The target is a thioredoxin domain-containing protein from Bacilli, or possibly one domain of it. Its partner here is a 78-residue minibinder with three helices.

Target sequence: MEPFKELPNMNEIEAFVLNHKLAFLFISKPNCSVCHSLLPQIKTVMKQYPQIKTGQVNTDHVPEIAGRYNIFTVPVLILFYQGKEYLREARFVPIAPFNEKIKRIVDGVNN

Starting binder: NLKYSDAELQKLLAKYAKKQGIENINLDSPEDYDKMIDYFKRKIKEVGDKDPKLLFLYKQFLEFFKKEKEQLKKLLAQ

In silico complex, binder last:
């Protein structure tokens, strides 16, 4: 079991996004207080949705991701459905509204 | 004039920074936010009424950084 497995390069990130019906990326860097505060809360929320495959990206290891995904500051959270961006949150993320948005997308996909 | 969401402003700021050659922006302290706030205050004065769409965008960037500065201060105070 590898929820939030680090994806070490752009090729693996793109394969991850394309190979899962619902793919979620947590994009961060090590020296980021906001990232450290947010990640445990996101992990708790995402446990409710085992159908969503989760990965994380360290922007120090994959600097080109910022240009590819239009990232200004981290953290950035992106939910992809069938390879297309359906939800994006950045920086300061209120947890309850985030969970509601994820739930609506999951419910819509199942119906 | 379009009012952008915070997520849209993040994407626009990414494009803006790339065009300006600004890389590796670090917003780890309230003082880092003060630098961005001062920068966009200057851009607002520079553009004035010459480009109303750009003025409105710069004002949105300014408010975005003010809001995020306060959220960072709350996080650090915990």
């Amino acid at each position: 079991m590898e929820p939030f497995k680090e994806l070490p390069n752009m090729n693996e990130i793109e394969a991850f996004v394309l190979n899962h019906k619902l793919a979620f990326l947590f994009i961060s860097k090590p020296n980021c207080s906001v990232c450290h505060s947010l990640l445990p809360q996101i992990k708790t929320v995402m446990k409710q949705y085992p159908q969503i495959k989760t990965g994380q990206v360290n922007t120090d290891h994959v600097p080109e991701i910022a240009g590819r995904y239009n990232i200004f500051t981290v953290p950035v959270l992106i939910l992809f459905y069938q390879g297309k961006e359906y939800l994006r949150e950045a920086r300061f993320v209120p947890i309850a509204p985030f969970n509601e948005k994820i739930k609506r997308i999951v419910d819509g996909v199942n119906n | 004039n379009l009012k952008y969401s915070d997520a849209e402003l993040q994407k626009l700021l990414a494009k803006y920074a790339k065009k300006q050659g600004i890389e590796n922006i670090n917003l780890d302290s309230p003082e880092d936010y003060d630098k961005m706030i001062d920068y966009f205050k200057r851009k607002i004065k520079e553009v004035g009424d010459k480009d109303p769409k750009l003025l409105f965008l710069y004002k949105q960037f300014l408010e975005f950084f003010k809001k995020e500065k306060e959220q960072l201060k709350k996080l650090l105070a915990q």

The site on the target spans the loop from Asn70 to Val74, the stretch from Arg88 to Phe92, and a helical patch of Ser33, Val34 and Ser37. All structures and binding outcomes here are computational estimates, and none has been measured. Each swap alters the binder, and each trial is compared with the baseline, the best design so far.

Trial 1 makes p.Leu72Lys and p.Leu75Met in helix 3. Leu72 grazes the target's Val34 and Phe92, while Leu75 packs against Ser33, Val34 and Ser37. The pair is computed to be strongly unfavorable. No reliable complex emerges, so any explanation is tentative, but a charged lysine may suit these hydrophobic neighbors poorly.

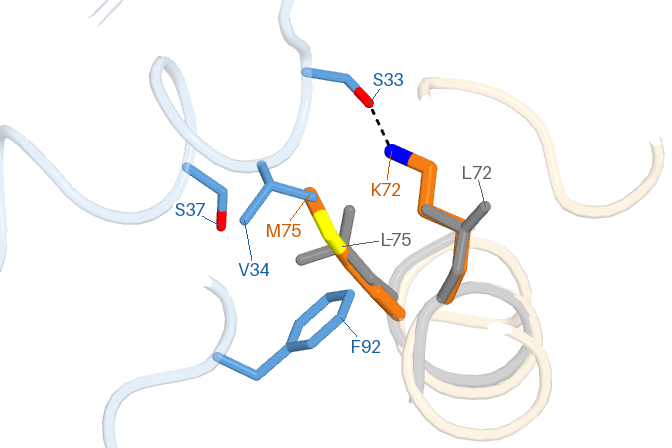
Swaps p.Leu72Lys and p.Leu75Met near the target's Ser33, Val34, Ser37 and Phe92, with old side chains gray, new ones orange and target residues blue. Each close-up shows one of several predicted models, with close polar atoms joined by dashes; the text counts only contacts that most of the models share.

Trial 2 combines p.Tyr4Phe, p.Ala7Ser, p.Gln10Ala and p.Tyr33Ser. Tyr4 has no stable contact, and Ala7 brushes the target's Arg88. Gln10 lies against Phe72 and Ala90 and hydrogen-bonds to Thr73, while Tyr33 hydrogen-bonds to Arg91. Together the swaps are computed to be unfavorable. Ser7 bonds to the Arg88 backbone, but Ala10 hardly reaches the target and Ser33 loses contact, which probably outweighs that gain.

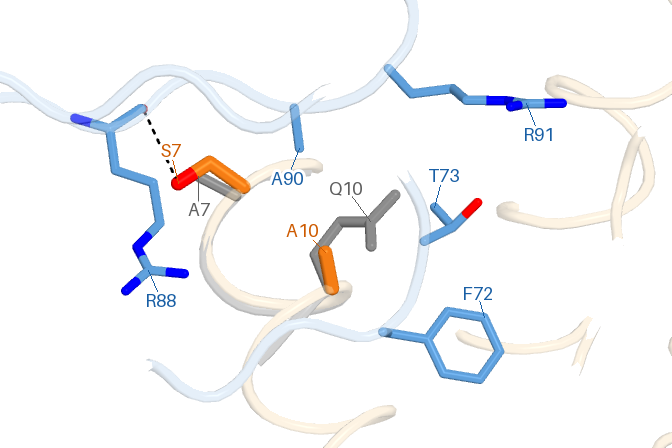
Swaps p.Gln10Ala and p.Ala7Ser by the target's Phe72, Thr73, Arg88 and Ala90.

Trial 3 pairs p.Ala7Ser, beside the target's Arg88, with p.Gln10Trp, again replacing the glutamine that meets Phe72, Thr73 and Ala90. This is computed to be favorable and becomes the baseline. Ser7 only skims Arg88, whereas Trp10 covers Phe72, Thr73, Ala90 and Arg91. The broad indole ring is the likelier contributor, though it is not tested alone.

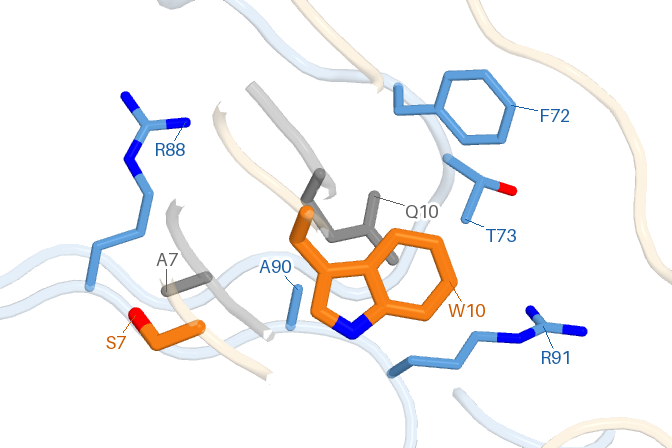
Swaps p.Gln10Trp and p.Ala7Ser by the target's Phe72, Thr73, Arg88, Ala90 and Arg91.

Trial 4 tries p.Leu72Val and p.Leu75Ser. Leu72 now rests on the target's Phe92, and Leu75 on the helical patch. The computed effect is strongly unfavorable. Val72 keeps its contact, but Ser75 leaves the patch and scarcely reaches Phe92, suggesting that this position needs hydrophobic bulk.

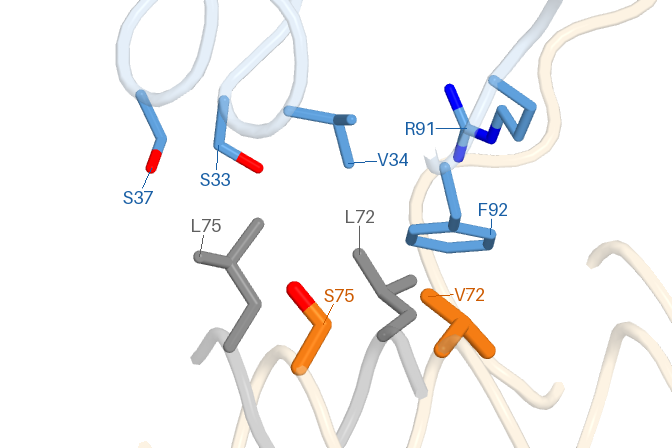
Swaps p.Leu75Ser and p.Leu72Val near the target's Ser33, Val34, Ser37 and Phe92.

In trial 5, p.Lys11Gln replaces a helix 1 lysine lying against the target's Arg88. The swap is computed to be neutral, and the baseline stands. Gln11 keeps that packing and adds a backbone hydrogen bond to Asn70, so the positive charge appears dispensable.

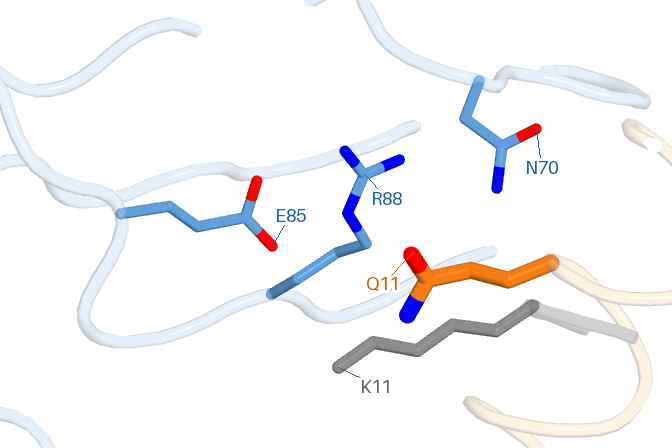
Swap p.Lys11Gln near the target's Asn70, Glu85 and Arg88.

Trial 6, p.Phe65Met, removes a helix 3 ring that touches the target's Phe72. Predicted binding is essentially unchanged, and the swap is not kept. Met65 makes no lasting contact, perhaps tolerable because other binder residues still surround Phe72.

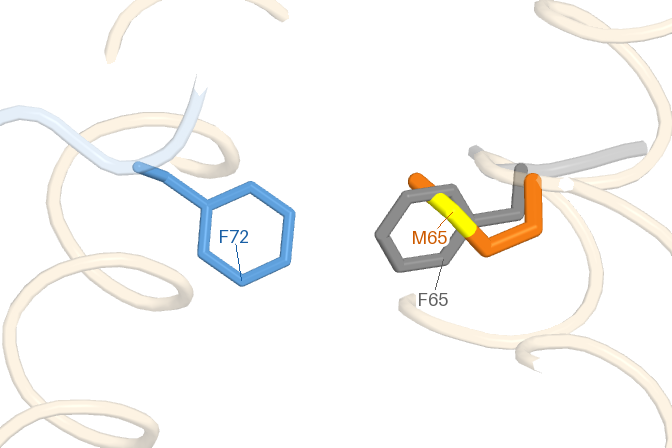
Swap p.Phe65Met beside the target's Phe72.

Trial 7 brings p.Leu27Asn and p.Asp28Gln to the loop after helix 1. Leu27 packs against the target's Thr73 and has a backbone hydrogen bond to Arg91, while Asp28 forms a salt bridge with Lys29. These swaps are computed to be highly unfavorable. The complex cannot be modelled with confidence; losing the hydrophobic side chain, the charge or both could be responsible.

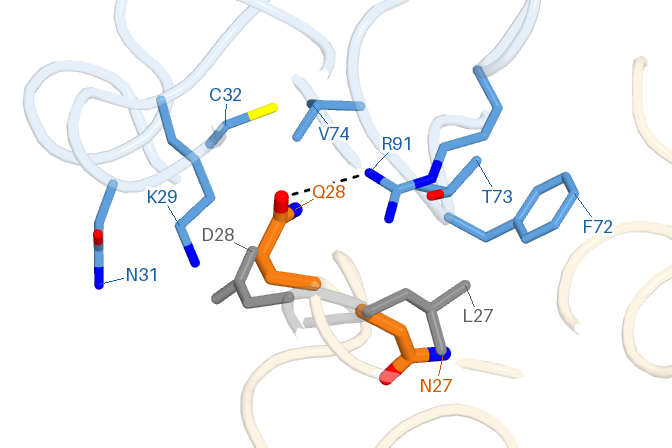
Swaps p.Leu27Asn and p.Asp28Gln near the target's Lys29, Thr73 and Arg91.

Trial 8 joins p.Trp10Asp with p.Leu13Ile. Both original residues touch the target's Phe72, and Trp10 also spans Thr73, Ala90 and Arg91. The result is computed to be strongly unfavorable. Ile13 stays on Phe72, but Asp10 merely grazes Ala90. New hydrogen bonds from the binder's Asp28 to the target's Ser33 apparently cannot replace the lost packing.

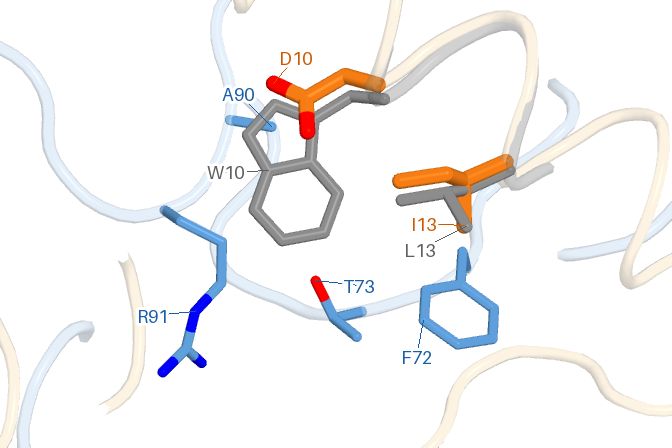
Swaps p.Trp10Asp and p.Leu13Ile by the target's Phe72, Thr73, Ala90 and Arg91.

Trial 9 makes p.Leu75Phe, where the leucine sits on the target's Ser33, Val34 and Ser37. It is computed to be favorable and is carried forward. Phe75 retains all three neighbors and also reaches Phe92, so the larger ring probably helps by bridging two parts of the site.

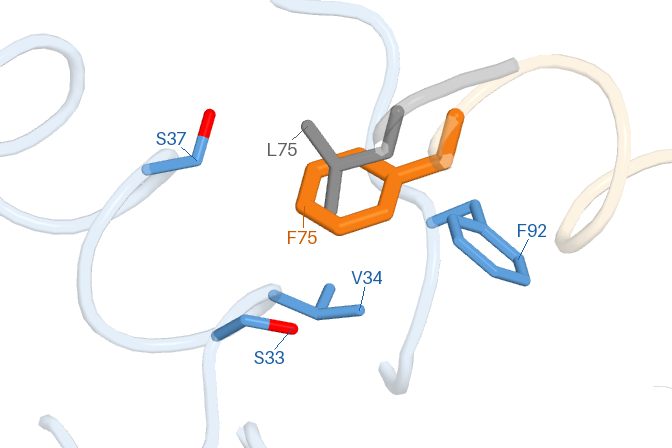
Swap p.Leu75Phe among the target's Ser33, Val34, Ser37 and Phe92.

Trial 10 groups p.Ser7Ala, p.Trp10Asp, p.Lys15Ile and p.Gln20Asp. In this baseline Ser7 hydrogen-bonds to the target's Arg88 backbone, Trp10 holds its broad footprint, Lys15 leans on Asn70 and Gln20 has no steady partner. The set is computed to be unfavorable. Ala7 loses the bond, and Asp10 and Ile15 make only glancing contacts. Removing the indole is again a plausible cause, though it cannot be singled out.

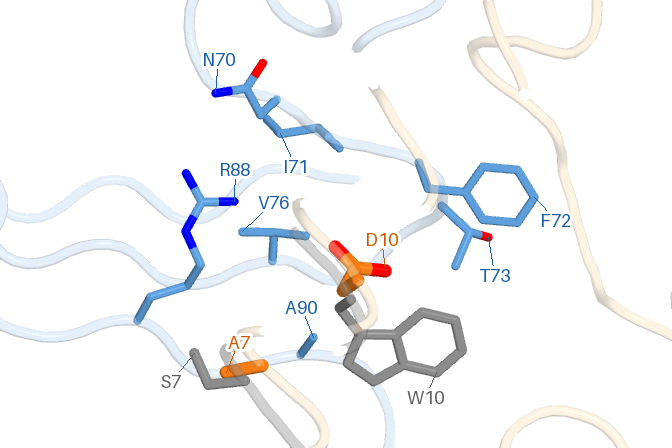
Swaps p.Trp10Asp and p.Ser7Ala near the target's Phe72, Thr73, Arg88 and Ala90.

Trial 11 introduces p.Trp10Gln, p.Ala14Gly, p.Phe56Asn and p.Glu68Asp. Beyond Trp10's usual contacts, Ala14 sits against the target's Asn70, Ile71 and Phe72, Glu68 touches Phe92, and Phe56 has no firm target contact. The computed outcome is sharply unfavorable. Asp68 gains a salt bridge with Arg91, but Gln10 keeps only Ala90 and Gly14 barely meets the loop. Thinner packing may be the reason, and Asn56 could also disturb the binder's own fold.

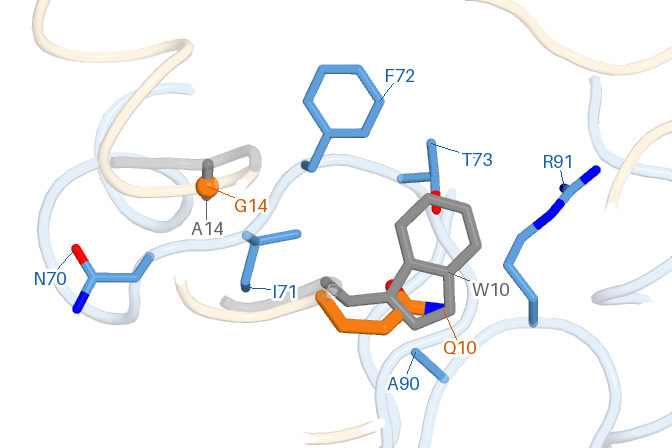
Swaps p.Trp10Gln and p.Ala14Gly by the target's Asn70, Ile71, Phe72 and Ala90.

Trial 12 is p.Leu13Ala alone, shortening a side chain that rests on the target's Phe72. This is computed to be unfavorable. Ala13 still touches the ring, but presumably buries less of it than leucine does.

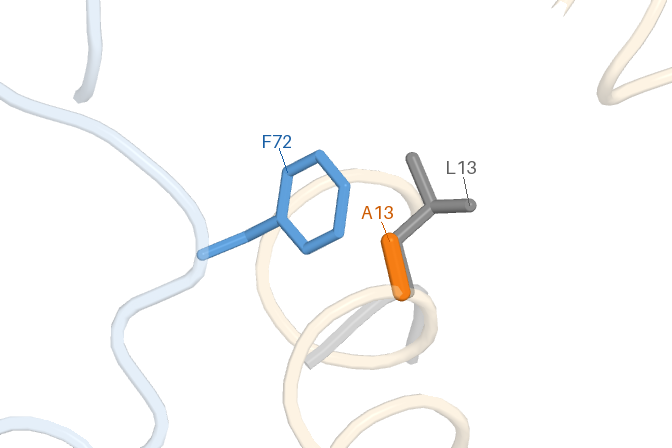
Swap p.Leu13Ala beside the target's Phe72.

Trial 13 couples p.Ala14Gly with p.Asn24Val. Ala14 meets the target's Asn70 through Phe72, while Asn24 has no stable contact. Computed to be favorable, the pair enters the baseline. Gly14 makes only light contact, Val24 packs against Thr59 and Thr73, and the binder's Ile25 gains a backbone-to-backbone hydrogen bond with Phe72. The binder's loop may be seating more closely, though neither swap can take sole credit.

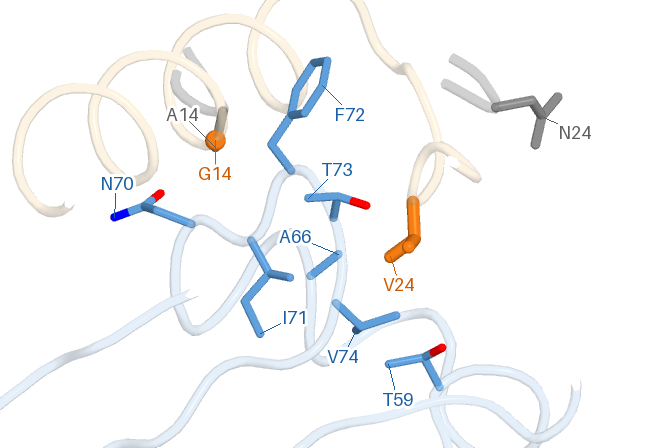
Swaps p.Ala14Gly and p.Asn24Val near the target's Thr59, Asn70, Phe72 and Thr73.

Trial 14 makes p.Leu13Ile and p.Leu72Ile, at leucines touching the target's Phe72 and Phe92 respectively. The change is computed to be unfavorable. Both isoleucines keep those partners, so the contacts do not explain it. Branching close to the backbone may suit these helices less well.

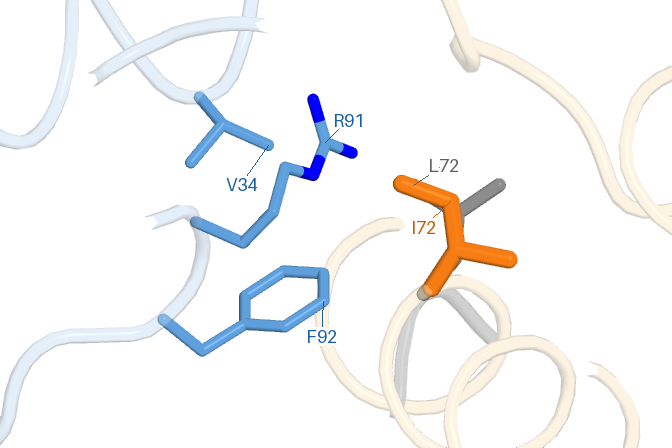
Swap p.Leu72Ile near the target's Val34, Arg91 and Phe92.

Trial 15 combines p.Lys18Tyr, p.Ile22Met, p.Asn26Asp and p.Gln71Glu. Lys18 packs against the target's Gly67 and bonds to its backbone, Ile22 lacks a steady contact, Asn26 hydrogen-bonds to Lys29, and Gln71 touches Phe92. The combination is computed to be favorable and becomes the baseline. Tyr18 lies on Gly67, Met22 stays free, Glu71 keeps Phe92, and Asp26 forms a salt bridge with Lys29. That charge pair and the ring over glycine are both plausible contributors.

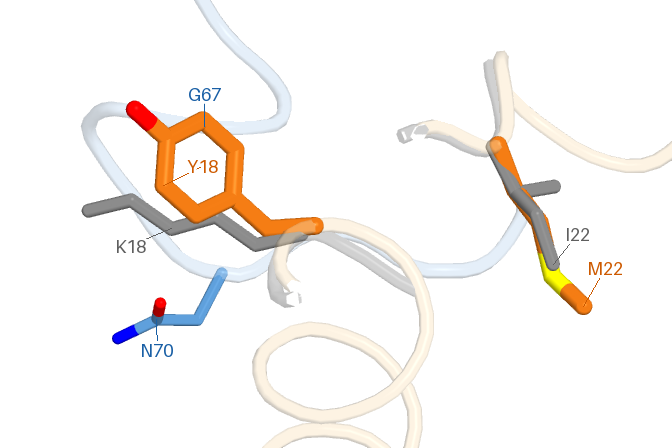
Swaps p.Lys18Tyr and p.Ile22Met near the target's Gly67 and Asn70.

Trial 16 tries p.Val24His, p.Asp28Leu, p.Leu72Met and p.Phe75Tyr. Val24 rests on the target's Thr73, Asp28 brushes Asn31, Leu72 touches Phe92, and Phe75 links Phe92 to the helical patch. These are computed to be unfavorable. Leu28 and Met72 keep similar contacts, His24 loses the target, and Tyr75 gains hydrogen bonds to Ser33, Val34 and Ser37. The loss at position 24, or the cost of stripping water from a hydroxyl, may outweigh those bonds.

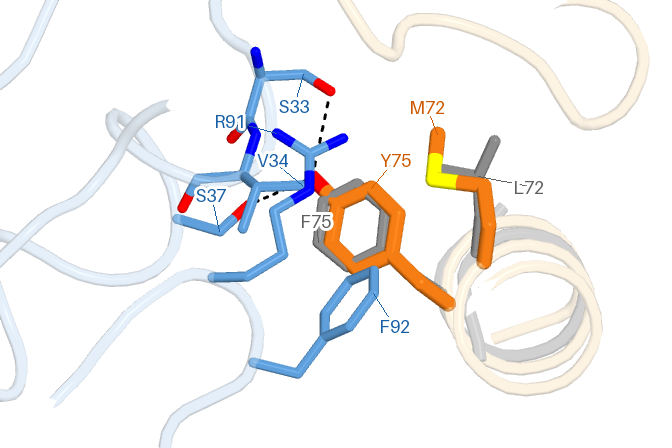
Swaps p.Phe75Tyr and p.Leu72Met by the target's Ser33, Val34, Ser37 and Phe92.

The best design is therefore that of trial 15, which also carries the swaps from trials 3, 9 and 13. It is computed to be far more favorable than the start, with a confidently modelled interface.

Final binder: NLKYSDSELWKLLGKYAYKQGMEVIDLDSPEDYDKMIDYFKRKIKEVGDKDPKLLFLYKQFLEFFKKEKEELKKFLAQ

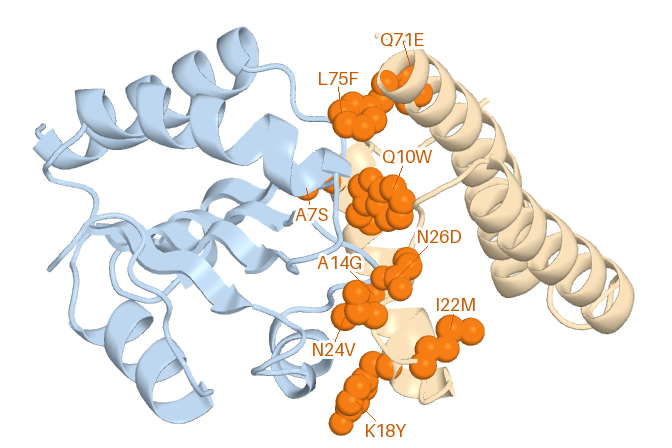
The final complex, with the target pale blue, the binder pale orange and side chains that differ from the start as orange spheres.

For this target, the predictions favor hydrophobic packing around its Phe72 and Phe92. In the binder, that means a large aromatic at position 10, leucine at 13 and phenylalanine at 75, the last two supported by single swaps. Evidence from combined swaps also favors keeping Leu27 and Leu72, with Val24 against the target's Thr73 and Asp26 facing its Lys29. Binder positions 11 and 65 tolerate the alternatives tried. The predictions argue against small or polar residues at 10 and 75, against shortening Leu13, and against giving up packing for extra hydrogen bonds.